# Tuning a minibinder against phosphopantetheine adenylyltransferase

The target was phosphopantetheine adenylyltransferase from Actinomycetes.

Target sequence: MAPAHGSLAIYPGTFDPFTPGHRDLVARARVMFDQVIVLLAVNADKRPTAEATVRAARVRDAMPAAWGNVEVDTWTGLTAAYCVRRGATVIVRGVRRAADLRQEYQLAAMNEQLGIQTVWLPSRPELAATSSTVAREYRSARGERPLRPQSKNARDAP

Starting binder: GDEEMTAKIDAVMNAAASKKYQELLEALQTGKGVRTIEDFINAFAEMKKNAPDEIRAAAKELGVDLSEDDFEWATAMLIDKFDDFELNV

All structures, and the effect of every mutation, were computed predictions rather than measurements.

## 1. Glutamine 22 to methionine

The binder's Gln22, in helix 1, hydrogen-bonded to target Gln106. Relative to the reference (the best design so far, here the starting one), methionine made a far poorer predicted binder. The variant could not be placed reliably on the target. Methionine has similar reach but no amide, so losing the hydrogen bond was a plausible cause.

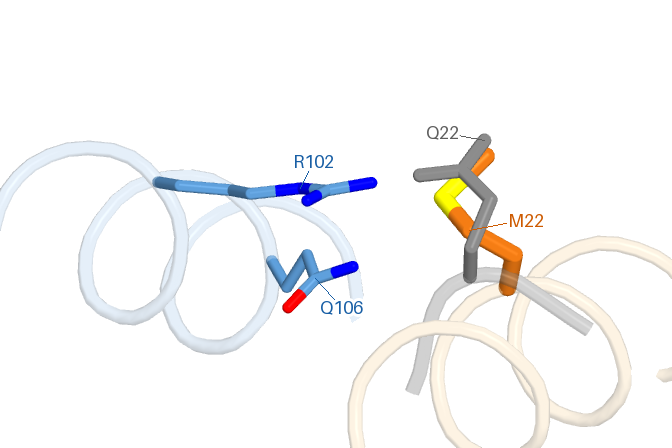
Glutamine 22 to methionine, with the old side chain in gray, the new one in orange, and target Arg102 and Gln106 in blue. Only one of the repeated predictions is pictured each time, with dashes for its possible hydrogen bonds; the discussion ignores those that don't recur across predictions.

## 2. Aspartate 80 to glutamate

In binder helix 3, Asp80 formed salt bridges with target Lys46 and Arg145 and also rested against the latter. According to the prediction, the glutamate variant bound about as well as the reference, and it was not kept. Glu80 paired with target Arg136 instead. With the same charge and an extra methylene, it apparently traded its basic partners at little net cost.

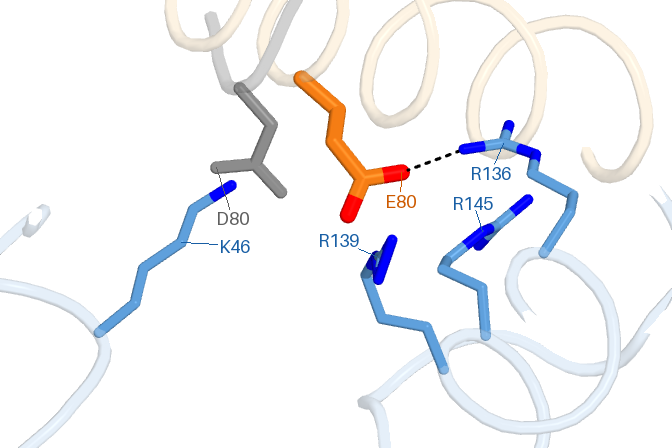
Aspartate 80 to glutamate, with target Lys46, Arg136, Arg139 and Arg145.

## 3. Valine 89 to tyrosine

Val89, the binder's last residue, nestled against target Leu78 and Leu107 while its backbone hydrogen-bonded to those of Thr79 and Ala80. Tyrosine seemed to diminish predicted affinity sharply. No dependable binding arrangement emerged, perhaps because a large ring could not fit where the compact valine had sat.

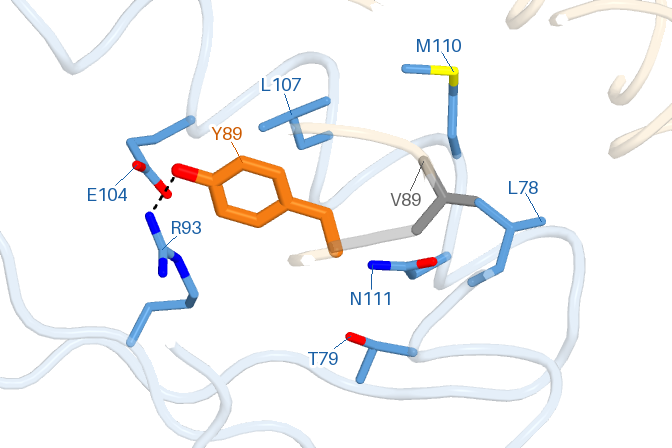
Valine 89 to tyrosine, with target residues including Leu78, Thr79 and Leu107.

## 4. Methionine 13 to isoleucine

Met13, in binder helix 1, had no consistent contact with the target. Set against the reference, the isoleucine variant came out better in the prediction and was carried forward. Ile13 had no lasting target contact either, so the contacts did not explain the gain. An indirect effect on the binder's own packing was possible.

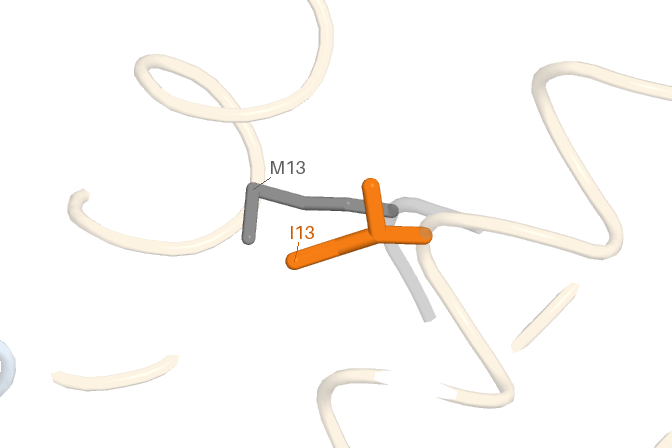
Methionine 13 to isoleucine, with no target residue near enough to draw.

## 5. Leucine 25 to tyrosine

Further along binder helix 1, Leu25 lay against target Ala109 and Met110. Relative to the reference, tyrosine made a much poorer predicted binder, with no trustworthy placement on the target. Leucine probably suited this nonpolar stretch of helix better than a longer, rigid ring with a polar tip.

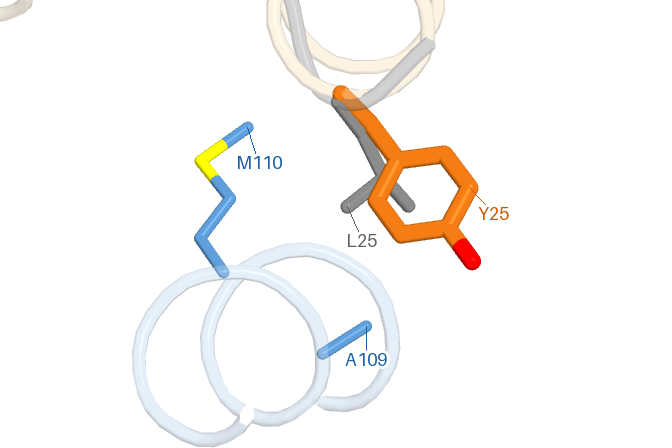
Leucine 25 to tyrosine, overlaid on the earlier design's pose, with target Ala109 and Met110.

## 6. Phenylalanine 85 to isoleucine

Phe85, in binder helix 3, covered target Gln106, Leu107 and Met110. According to the prediction, the isoleucine variant bound far worse than the reference. Its position on the target became uncertain. Hydrophobicity alone seemed insufficient here: a short, branched side chain probably could not span the surface that the flat ring had covered.

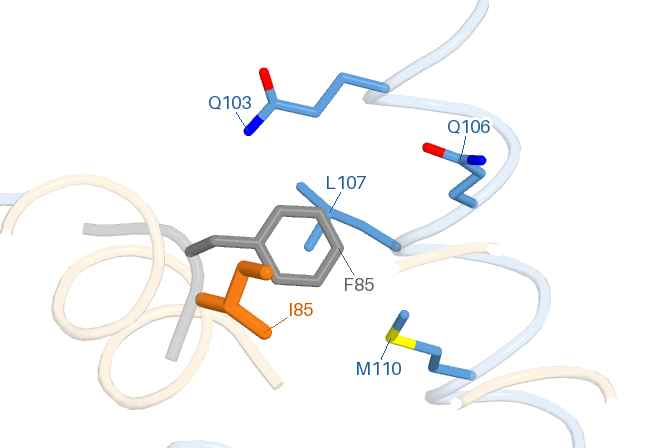
Phenylalanine 85 to isoleucine, with target Gln103, Gln106, Leu107 and Met110.

## 7. Valine 89 to tryptophan

This round returned to the binder's terminal valine, with its packing against target Leu78 and Leu107 and its backbone bonds to Thr79 and Ala80. Tryptophan appeared to cut modelled affinity severely. As with tyrosine, no convincing complex formed, which strengthened the inference that space here was limited.

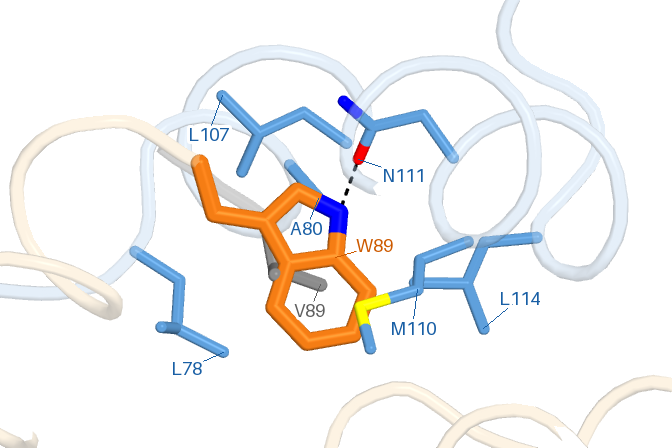
Valine 89 to tryptophan, with target residues including Leu78, Ala80 and Leu107.

## 8. Isoleucine 37 to phenylalanine

Ile37, in binder helix 2, touched target Leu78 and Ala81. The computed comparison favored phenylalanine, and this variant became the reference.

Phe37 kept those contacts and also reached target Ala80, Val84 and Leu114. Elsewhere, binder Asp70 gained packing against target Arg148. The likely benefit was fuller coverage of a hydrophobic patch, where the target's small alanines could leave room for a broad ring.

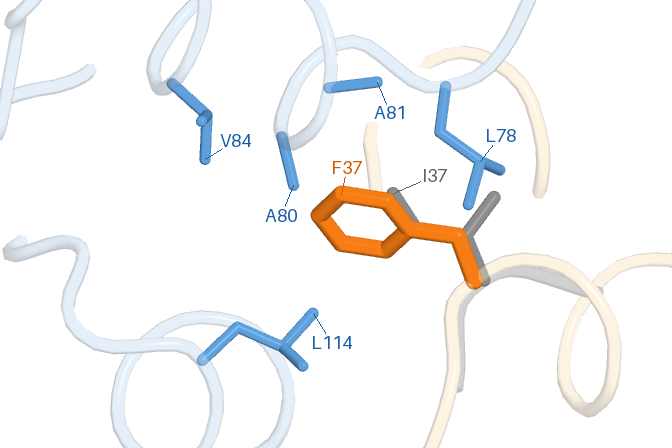
Isoleucine 37 to phenylalanine, with target Leu78, Ala80, Ala81, Val84 and Leu114.

## 9. Phenylalanine 40 to tyrosine

A turn further along binder helix 2, Phe40 leaned on target Met110 and Leu114. Relative to the reference, tyrosine made a poorer predicted binder.

Tyr40 retained those partners, added target Leu78 and hydrogen-bonded to the backbone of Met110. Extra contacts need not help: burying a hydroxyl among nonpolar side chains means stripping away its water, a cost the new bond may not have repaid.

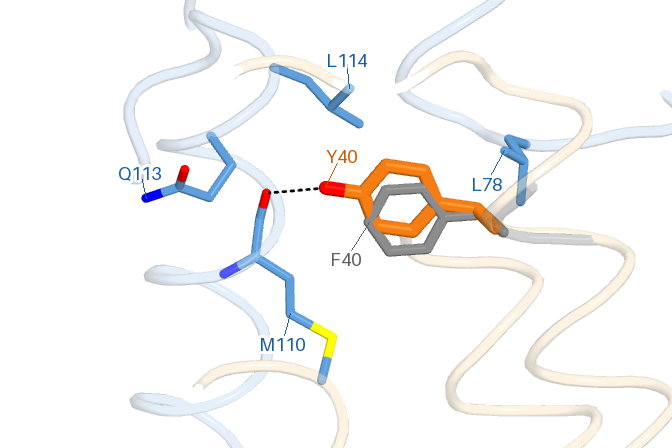
Phenylalanine 40 to tyrosine, with target Leu78, Met110, Gln113 and Leu114.

## 10. Tyrosine 21 to phenylalanine

Tyr21, in binder helix 1, sat against target Gln103 and Gln106. According to the prediction, the phenylalanine variant bound worse than the reference.

The ring kept the same partners, and binder Val89 gained contact with target Leu78. However, binder Lys81 lost its hydrogen bond to target Gln103, and binder Asp70 its packing against target Arg148. The hydroxyl may have helped organize the polar surroundings of the glutamines.

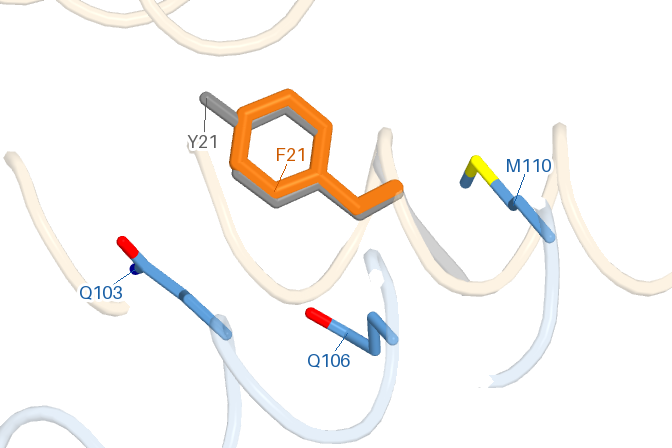
Tyrosine 21 to phenylalanine, with target Gln103, Gln106 and Met110.

## 11. Phenylalanine 40 to isoleucine

The binder's Phe40 still met target Met110 and Leu114. Isoleucine seemed to enhance predicted affinity, and it joined Ile13 and Phe37 in the reference.

Ile40 touched target Leu78 and Leu114, leaving Met110. Binder Phe85 gained contact with target Gln103, while binder Asn14 lost a backbone hydrogen bond to Gln103 and binder Asp70 lost its packing against target Arg148. Taken with the tyrosine result, this suggested that a smaller, wholly nonpolar side chain fitted better, at least beside Phe37.

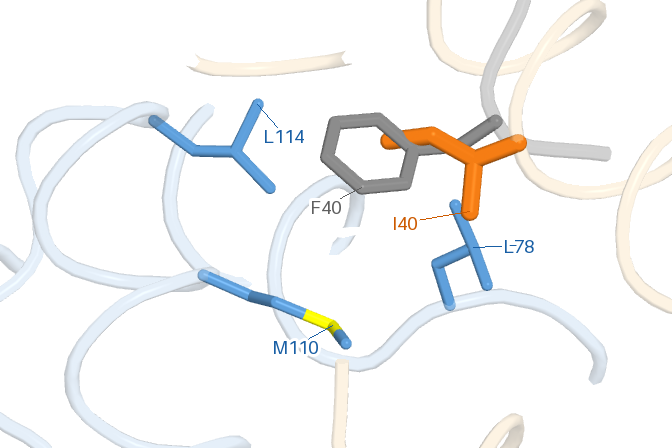
Phenylalanine 40 to isoleucine, with target Leu78, Met110 and Leu114.

## 12. Aspartate 2 to tyrosine

Asp2, at the start of binder helix 1, made no persistent target contact. The prediction put the tyrosine variant roughly level with the reference, which stayed unchanged.

Tyr2 lay against target Arg148 and Gln150 and formed backbone-mediated hydrogen bonds with Arg148. Binder Thr6 also bonded to that arginine, while binder Leu87 lost contact with target Asn43. The new contacts involved the target's possibly flexible tail, which might explain their small effect.

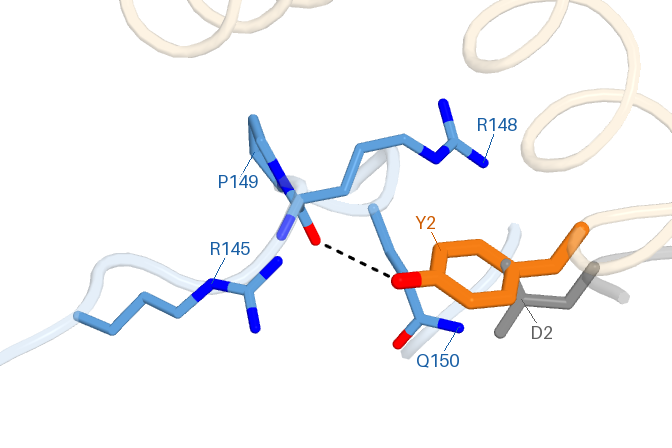
Aspartate 2 to tyrosine, with target Arg145, Arg148, Pro149 and Gln150.

## 13. Serine 18 to alanine

Ser18, in binder helix 1, hydrogen-bonded through its backbone to target Gln106. Relative to the reference, alanine made an essentially equivalent predicted binder and was not adopted. Ala18 kept that bond and touched target Arg102, and binder Thr6 gained a hydrogen bond to target Arg148. The serine hydroxyl looked dispensable, presumably because the bond came from the main chain.

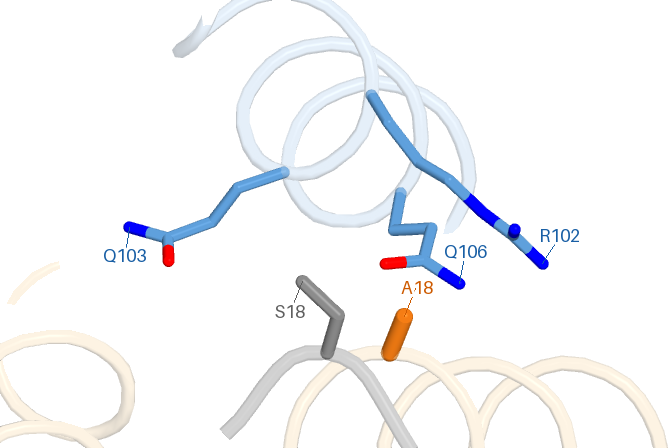
Serine 18 to alanine, with target Arg102, Gln103 and Gln106.

## 14. Valine 89 to histidine

In this reference, the binder's terminal Val89 touched target Leu107 and paired with the backbones of Thr79 and Ala80. According to the prediction, the histidine variant bound far worse.

His89 kept the Ala80 bond but lost the one to Thr79, and met target Met110 instead of Leu107. Binder Asp80 and Asp83 lost their salt bridges to target Lys46, and binder Phe85 left target Gln103, although binder Asn14 regained its backbone bond there. Once more, a ring seemed too bulky for the terminus to seat properly.

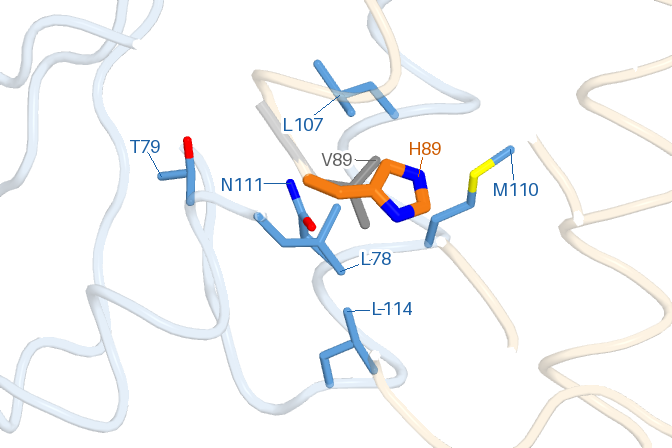
Valine 89 to histidine, with target residues including Thr79, Leu107 and Met110.

## 15. Aspartate 83 to glutamate

Asp83, in binder helix 3, rested against target Lys46 and formed a salt bridge with it. Glutamate and the reference came out about even in predicted binding, so aspartate stayed. Glu83 preserved the salt bridge without the packing, and binder Leu87 lost contact with target Asn43. Charge probably mattered more here than length.

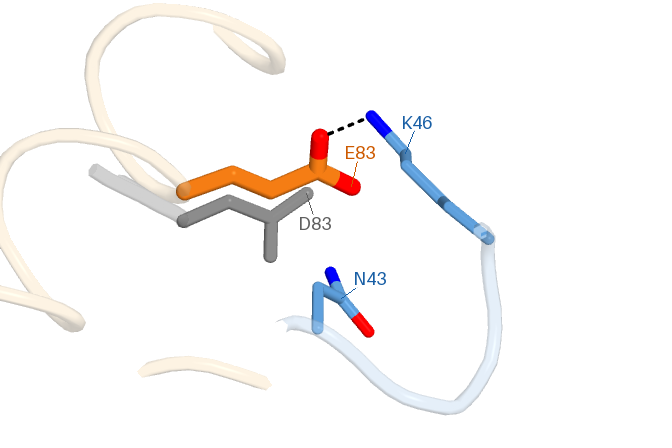
Aspartate 83 to glutamate, with target Asn43 and Lys46.

## 16. Tyrosine 21 to histidine

Binder Tyr21 still lay across target Gln103 and Gln106. Histidine seemed to diminish computed affinity greatly, and no reliable bound arrangement was found. Together with the phenylalanine result, this suggested that both the six-membered ring and its hydroxyl contributed, and that a smaller polar ring was a poor substitute.

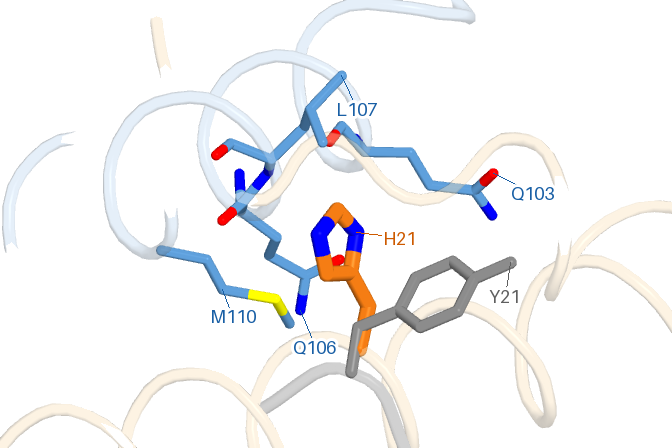
Tyrosine 21 to histidine, overlaid on the earlier design's pose, with target Gln103, Gln106, Leu107 and Met110.

## The final design and what the predictions favored

The highest-ranked variant came from round 11 and carried methionine 13 to isoleucine, isoleucine 37 to phenylalanine and phenylalanine 40 to isoleucine. It was predicted to bind far better than the start, with a confidently modelled interface.

Final binder: GDEEMTAKIDAVINAAASKKYQELLEALQTGKGVRTFEDIINAFAEMKKNAPDEIRAAAKELGVDLSEDDFEWATAMLIDKFDDFELNV

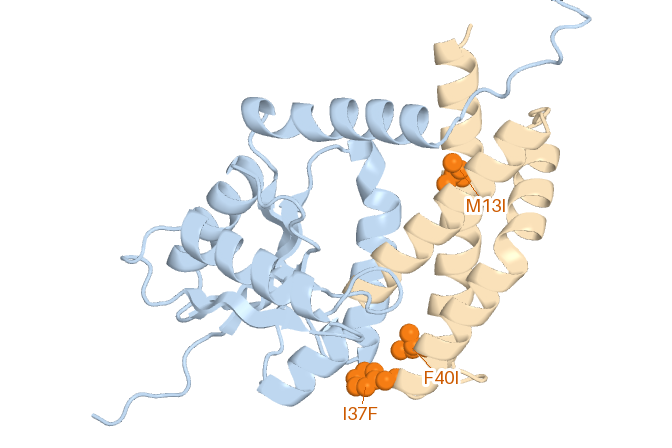
The final complex, with the target in pale blue, the binder in pale orange and the mutated side chains as orange spheres.

The predictions favored closely fitted nonpolar coverage of target Leu78, Leu107, Met110 and Leu114. On the binder, that meant phenylalanine at 37 and 85, but aliphatic side chains at 25, 40 and 89. Fit depended on the site: isoleucine beat phenylalanine at 40 and lost to it at 37 and 85. Isoleucine was also preferred at 13, for no visible interface reason.

Around target Gln103 and Gln106, the predictions favored keeping binder Tyr21 and Gln22. Binder Asp80 and Asp83 paired with target Lys46, and each position tolerated glutamate. Binder Leu87 and Asn88 also made packing contacts and hydrogen bonds, but were never varied.

The changes to avoid were rings at binder position 89, tyrosine at 25 or 40, isoleucine at 85, methionine at 22, and phenylalanine or histidine at 21. Extra contacts with the target's tail brought no clear predicted gain.